# Designing a minibinder against archaeal uL23

The target is uL23, a protein of the large ribosomal subunit, here from Archaea. Its site combines helices and loops, with hydrophobic side chains lying beside several acidic ones.

Target sequence: MKNRQILKFTHLTEKAMNNVERLNELVFVADIKASKPEIKKAIEDEYKVKVIRINTTIDQKKRKKVTVRLSEDNPAIDIATRLGMI

Starting minibinder, 94 residues: SEERLHQLRLMLKLFRRVKKHYKRKAVYYLRLGKRYEREGKSDAEINDAYRLHKMRLAEIPKLKAHIRKAIRLIREEKAKLGGGDDGEEQEDDD

The two are predicted to dock like this:
């Protein structure tokens, strides 16, 4: 049950979109209590991708923002689409 | 809603930009593979360049489908709001 919905939603801004295009990165908002290893495992298990870099920060609203870079073999745009950002 | 329309427009913009980027990458890797053949690089190096070329090409049709869906969803959302057409929703036919 470790992978169940640690991620709450994808953070989509113009800046995040540029990062998808150039860096193969996504920005998520994750459970404040989730650790980097838990977040990495959740993403890799759910989307069957390889995460090569993960950074977290806490924003002014006490939300954990997560920037995840994926292997070039795993296009970030495919994940953004599956999350229903539309 | 206005928020949903805004998100749909961002996604359309993203799909178009990624498609353009992947088209450029596909050309780059094709040229790299051909250069590696002329230079007598190892089979592994040559095959990897062509693999990356094919991977970028395979994403193009998926991105085109996403663009068409995004345009359709934007038109539907605008109709709910009584808005006009923005013109940027037209799909380029290849």
């Amino acid at each position: 049950m470790k992978n169940r919905q640690i991620l709450k939603f994808t953070h989509l801004t113009e800046k995040a979109m540029n990062n998808v295009e150039r860096l193969n990165e996504l920005v998520f908002v994750a459970d404040i209590k989730a650790s980097k290893p838990e977040i990495k495992k959740a993403i890799e298990d759910e989307y069957k991708v390889k995460v090569i870099r993960i950074n977290t920060t806490i924003d002014q609203k006490k939300r954990k923002k997560v920037t995840v870079r994926l292997s070039e073999d795993n296009p970030a745009i495919d994940i953004a689409t599956r999350l229903g950002m539309i | 809603s206005e928020e949903r329309l805004h998100q749909l427009r961002l996604m359309l913009k993203l799909f178009r930009r990624v498609k353009k980027h992947y088209k450029r990458k596909a050309v780059y890797y094709l040229r790299l593979g051909k250069r590696y053949e002329r230079e007598g690089k190892s089979d592994a190096e040559i095959n990897d360049a062509y693999r990356l070329h094919k991977m970028r090409l395979a994403e193009i049709p998926k991105l085109k489908a996403h663009i068409r869906k995004a345009i359709r969803l934007i038109r539907e959302e605008k109709a709910k709001l009584g808005g006009g057409d923005d013109g940027e929703e037209q799909e380029d036919d290849d």

All structures and outcomes described here are predicted by a model, and none comes from an experiment.

The binder meets the site with two helices. Helix 1 lies against target residues including Leu12, Met17 and Glu21, while helix 2 follows the target from Glu72 to Thr81. Each mutant is made from, and compared with, the current lead, meaning the best design so far. Changes are always to the binder.

## Polar contacts around target Glu21 and Asp73

The first mutant changes arginine 17 to tyrosine, histidine 21 to glutamine and arginine 51 to lysine, and computed binding goes down. In the current lead, Arg17 on helix 1 hydrogen-bonds to target Asn18 and forms a salt bridge with target Glu21, which binder His21 also touches. Arg51 on helix 2 pairs with target Asp73. The mutant cannot be placed reliably, and no single change can be blamed.

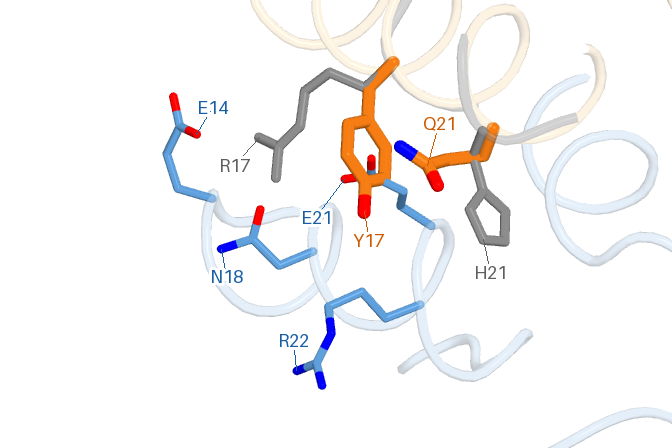
Arginine 17 to tyrosine and histidine 21 to glutamine, overlaid on the earlier pose, with old side chains gray, new ones orange, and target Glu14, Asn18, Glu21 and Arg22 blue. Here and below, any dashes link polar atoms that lie close in one sampled model; the description keeps to bonds found in a majority of the models.

Changing phenylalanine 15 to methionine, arginine 17 to lysine and leucine 73 to glutamate gives a design inferior by the score. Before the changes, Phe15 on helix 1 rests against target Ile77 and Ile86, and Leu73 on helix 2 grazes the latter. Lysine keeps arginine's charge but offers fewer hydrogen bonds, and glutamate brings charge toward a hydrophobic residue. Without a trustworthy pose, these remain possible causes only.

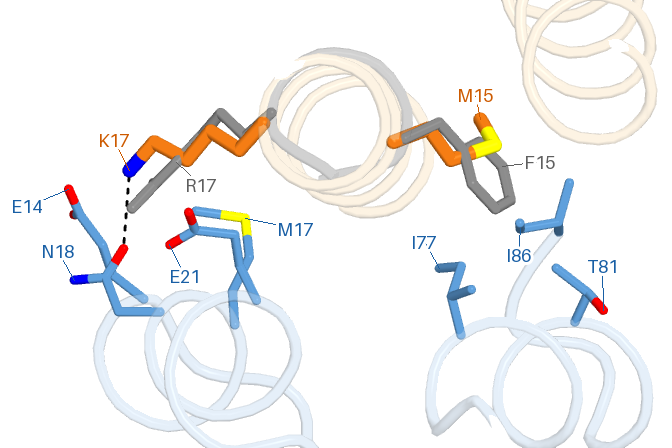
Arginine 17 to lysine and phenylalanine 15 to methionine, with target residues including Asn18, Glu21, Ile77 and Ile86.

With arginine 51 to asparagine alone, the modelled interface deteriorates. The binder's placement becomes uncertain, plausibly because a short, neutral amide cannot replace the salt bridge to target Asp73.

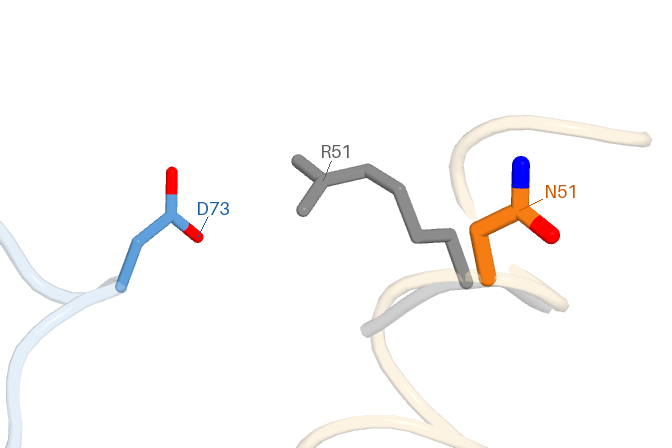
Arginine 51 to asparagine, overlaid on the earlier pose beside target Asp73.

Histidine 21 to arginine makes computed binding go up. Histidine simply lies against target Glu21, whereas arginine adds a salt bridge to it and also touches target Arg22. The new charge pair apparently outweighs both the nearness of two positive side chains and a lost contact between binder Val18 and target Ile77. This mutant becomes the current lead.

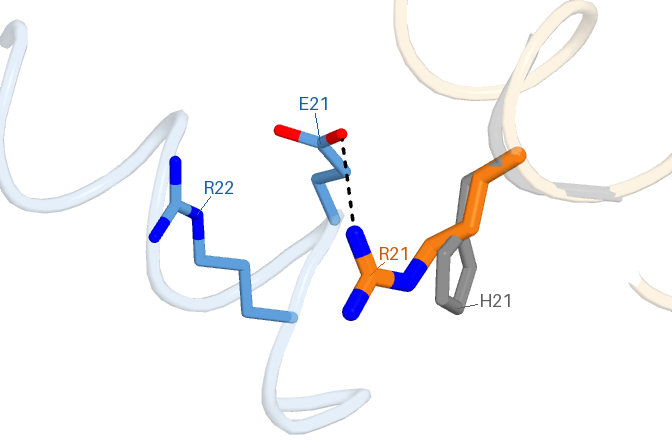
Histidine 21 to arginine, with target Glu21 and Arg22.

## The hydrophobic patch and its borders

Computed binding goes down sharply on changing leucine 10 to aspartate, leucine 63 to valine and lysine 69 to histidine. In the current lead, Leu10 on helix 1 covers target Leu12 and Met17, while Leu63 and Lys69 on helix 2 meet target Ile77 and Ile86, respectively. Burying aspartate among hydrophobic groups is a likely cost, but the mutant has no dependable pose and the three effects cannot be separated.

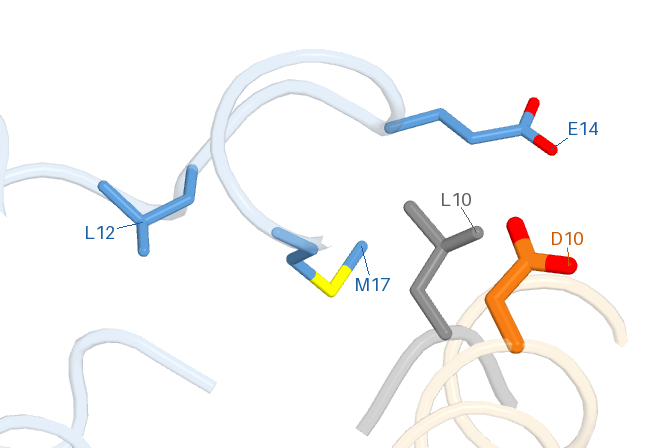
Leucine 10 to aspartate, with target Leu12, Glu14 and Met17.

Arginine 17 to tyrosine, now by itself, is far inferior by the score. The arginine touches target Met17 as well as bonding to target Asn18 and Glu21. A rigid, neutral ring cannot supply the salt bridge, which may be why no convincing complex emerges.

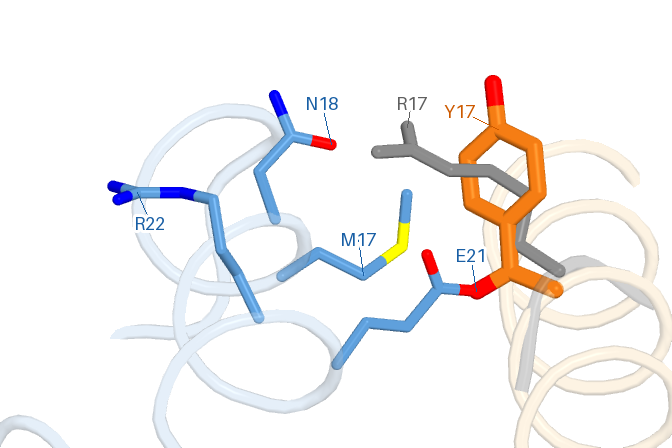
Arginine 17 to tyrosine, with target Met17, Asn18, Glu21 and Arg22.

Lysine 69 to tryptophan leaves computed binding about level. Both side chains lean on target Ile86. Elsewhere, binder Arg56 gains a hydrogen bond to the backbone of target Glu72, while binder Met11 loses touch with target Leu12. The larger ring seems to bring no net benefit, and it is not kept.

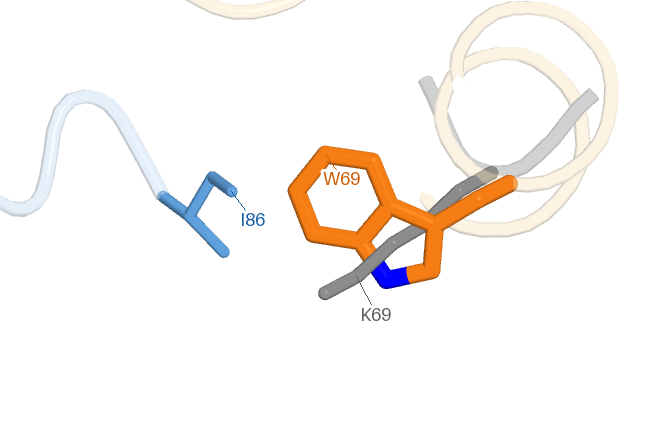
Lysine 69 to tryptophan, beside target Ile86.

On changing methionine 55 to aspartate, the modelled interface deteriorates badly. This helix 2 methionine only brushes target Glu72 and Asp73, so lost packing explains little. The mutant's pose is unresolved, but repulsion from those two acids is a reasonable inference.

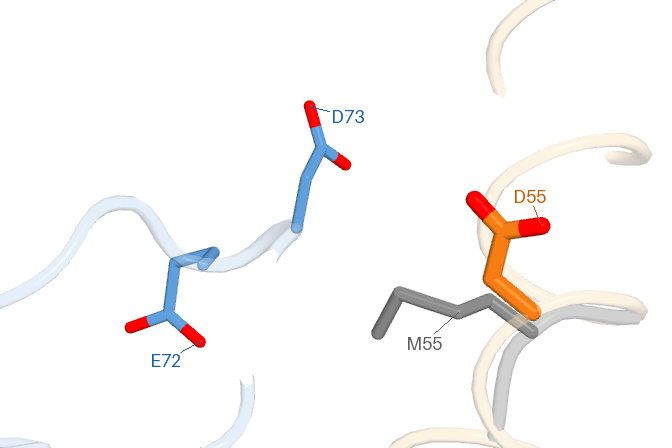
Methionine 55 to aspartate, overlaid on the earlier pose near target Glu72 and Asp73.

Leucine 73 to tyrosine is inferior by the score. Either residue contacts target Ile86, but in the mutant binder Leu10 parts from target Met17, and binder Arg21 loses its salt bridge to target Glu21. The bulkier ring may shift how the whole binder sits.

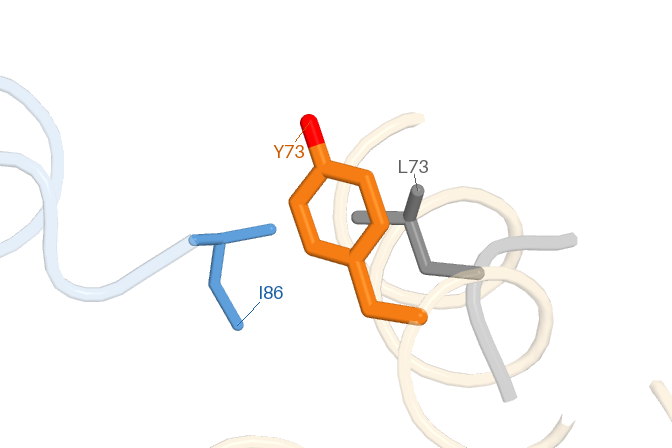
Leucine 73 to tyrosine, beside target Ile86.

Together, methionine 11 to serine, leucine 14 to aspartate and tyrosine 22 to valine send computed binding far down. All three lie on helix 1. In the current lead, Met11 nestles against target Leu12, Met85 and Ile86, and binder Leu14 against target Met17, Val20 and Ile77. Binder Tyr22 hardly reaches target Pro75. Making two hydrophobic contact residues polar probably explains why no reliable pose is found, though neither change is isolated.

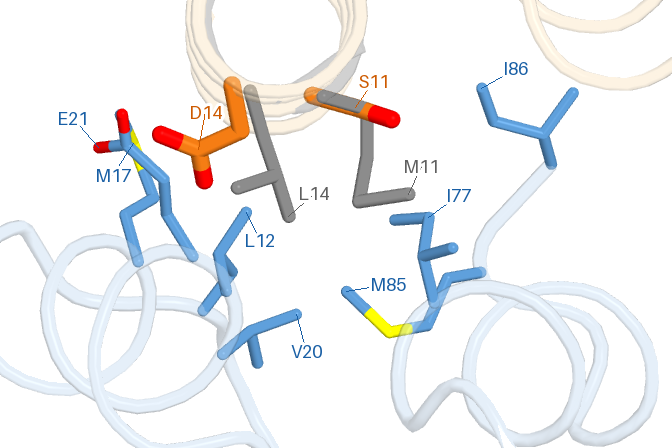
Leucine 14 to aspartate and methionine 11 to serine, overlaid on the earlier pose, with target residues including Leu12, Met17, Val20 and Ile77.

The modelled interface also deteriorates severely with leucine 14 to phenylalanine. The side chain remains hydrophobic, yet the binder no longer has a well-defined placement. The space among target Met17, Val20 and Ile77 appears to select for shape too, suiting a branched leucine better than a broad ring.

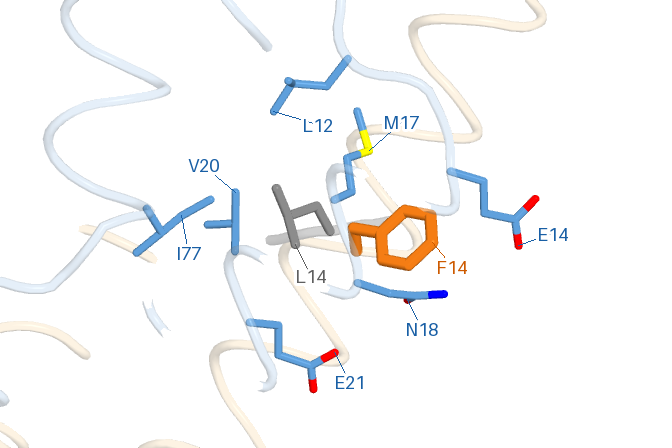
Leucine 14 to phenylalanine, with target residues including Met17, Val20 and Ile77.

## Along target Asp73, Asp78 and Thr81

Computed binding goes down with lysine 62 to alanine. The lysine, on helix 2, forms a salt bridge with target Asp78, whereas alanine makes no lasting contact. Binder Arg21 also loses its bridge to target Glu21, so the cost may reflect both charge pairs.

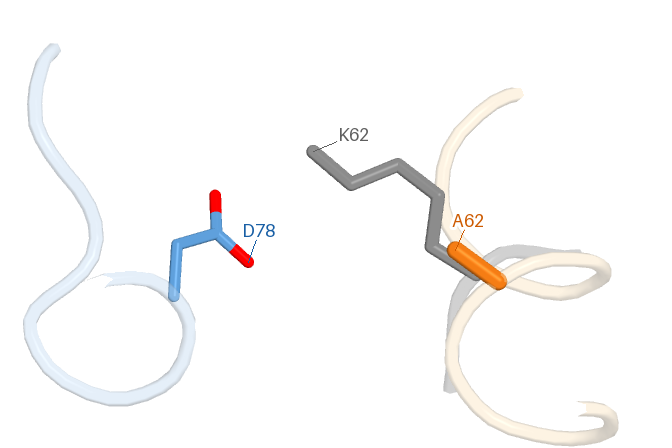
Lysine 62 to alanine, with target Asp78.

Arginine 51 to phenylalanine is far inferior by the score. The pose is uncertain, and phenylalanine, like asparagine earlier, has no charge to offer target Asp73. Both results suggest that this salt bridge matters.

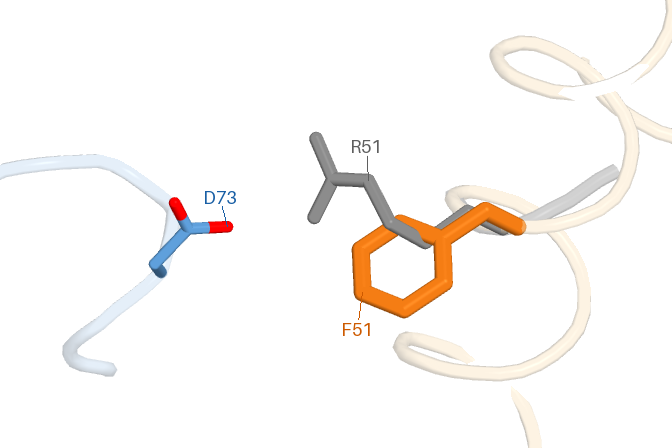
Arginine 51 to phenylalanine, overlaid on the earlier pose beside target Asp73.

Combining valine 18 to glutamine, lysine 62 to valine and lysine 69 to leucine makes the modelled interface deteriorate greatly. On helix 1, Gln18 keeps valine's contact with target Glu21 and adds target Ile77, while binder position 69 switches from target Ile86 to Met85. Binder Val62 scarcely reaches target Asp78. The missing salt bridge probably contributes, as with alanine, and a polar amide against isoleucine may add to the cost.

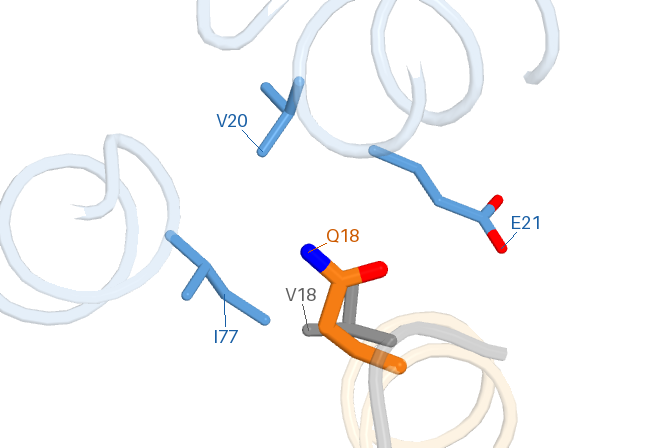
Valine 18 to glutamine, with target Val20, Glu21 and Ile77.

With histidine 66 to tyrosine, the modelled interface improves. This helix 2 position still rests on target Thr81 and now also hydrogen-bonds to target Asp78, presumably because tyrosine's hydroxyl extends farther than histidine's ring. The current lead now carries Arg21 and Tyr66.

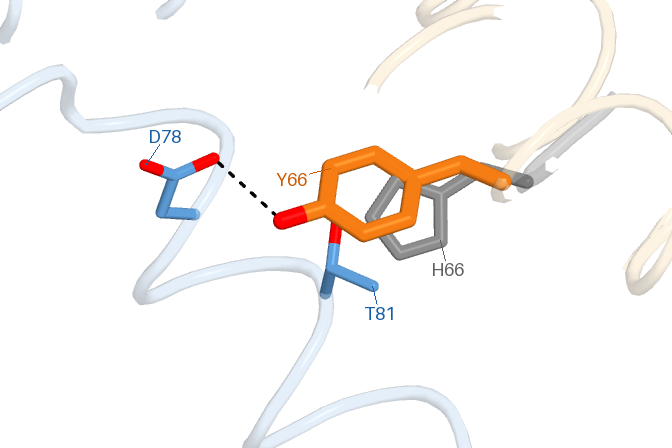
Histidine 66 to tyrosine, with target Asp78 and Thr81.

## Facing the target's glutamates

Arginine 17 to glutamate drives computed binding steeply down. In the current lead, the arginine bridges to both target Glu14 and Glu21. Glutamate gives up those pairs and the hydrogen bond to target Asn18, and sets a negative charge beside target Glu21. The disturbance seems to spread along helix 1, since binder Glu3 and Gln7 lose hydrogen bonds to target His11 and the backbone of target Leu12, respectively.

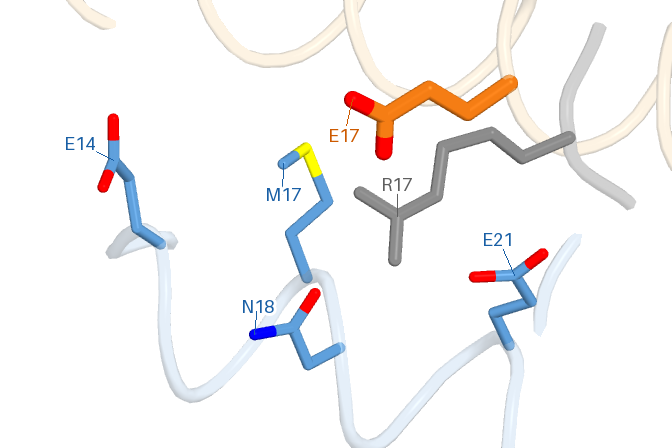
Arginine 17 to glutamate, with target Glu14, Met17, Asn18 and Glu21.

A mutant changing arginine 56 to tryptophan is far inferior by the score. The arginine, on helix 2, pairs with target Glu72, but tryptophan finds no stable partner. Binder Arg51 also loses its bridge to target Asp73, and binder Glu59 leaves target Pro75, suggesting that this stretch of helix comes loose.

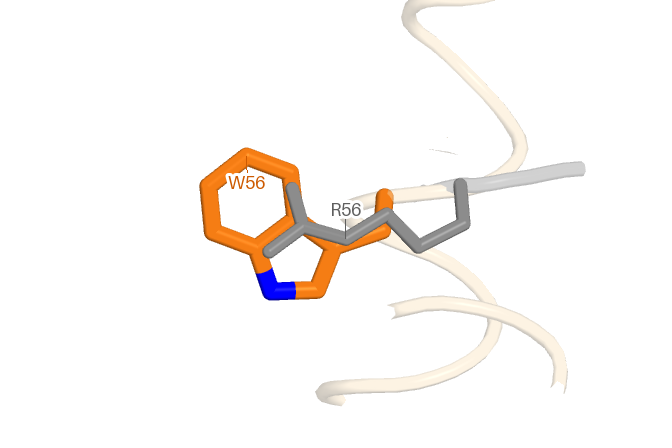
Arginine 56 to tryptophan, with the old binder overlaid on the new pose and no target residue near enough to draw.

Changing phenylalanine 15 to leucine, arginine 56 to tyrosine and glutamate 59 to histidine yields a design superior by the score. Binder Leu15 preserves the contact with target Ile77. Binder Tyr56 trades the salt bridge to target Glu72 for a hydrogen bond and packing, staying engaged where tryptophan does not. Binder His59 still touches target Pro75 and replaces a likely repulsion from target Asp78 with a hydrogen bond.

Elsewhere, binder Lys25 gains a salt bridge to target Glu72, and binder Arg4 a hydrogen bond to the backbone of target Ile86. Relieving the repulsion is an attractive explanation, but the credit cannot be divided. All three changes are kept.

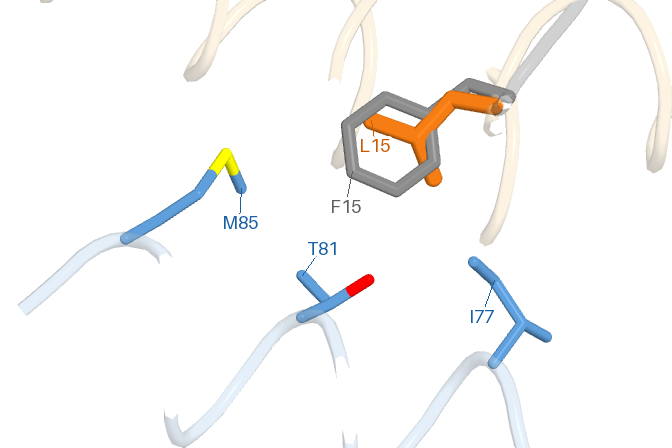
Phenylalanine 15 to leucine, with target Ile77, Thr81 and Met85.

## The whole interface

That mutant is the best design overall, carrying Leu15, Arg21, Tyr56, His59 and Tyr66. Its computed binding is far above the starting design's, and its interface is predicted with confidence.

Final sequence: SEERLHQLRLMLKLLRRVKKRYKRKAVYYLRLGKRYEREGKSDAEINDAYRLHKMYLAHIPKLKAYIRKAIRLIREEKAKLGGGDDGEEQEDDD

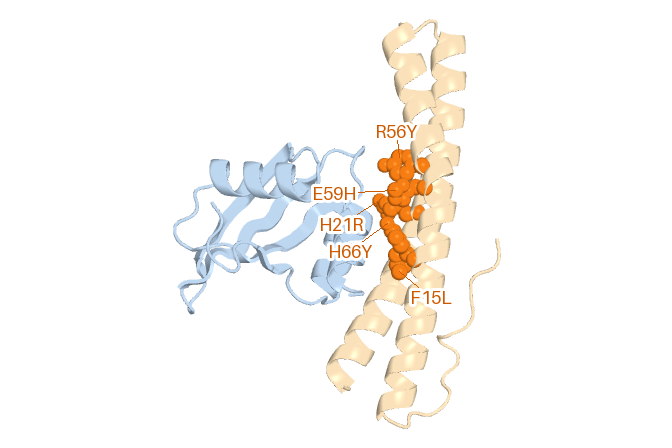
The final complex, with the target pale blue, the binder pale orange, and side chains that differ from the start as orange spheres.

The predictions favor a hydrophobic face, formed by binder positions 10, 11, 14, 15 and 63, against target Leu12, Met17, Val20, Ile77 and Met85. Around it, they favor partners for the target's acids: arginines at 17 and 21 for target Glu21, arginine at 51 for target Asp73, and lysine at 62 with tyrosine at 66 for target Asp78. Binder Leu15, Tyr56 and His59 are supported only as a set, while position 69 tolerates lysine or tryptophan.

The predictions argue against placing acids at binder positions 17 or 55, aromatic bulk at 14 or 73, tryptophan at 56, and probably polar residues within the hydrophobic face. They also disfavor removing a salt bridge without giving the target's acid another partner.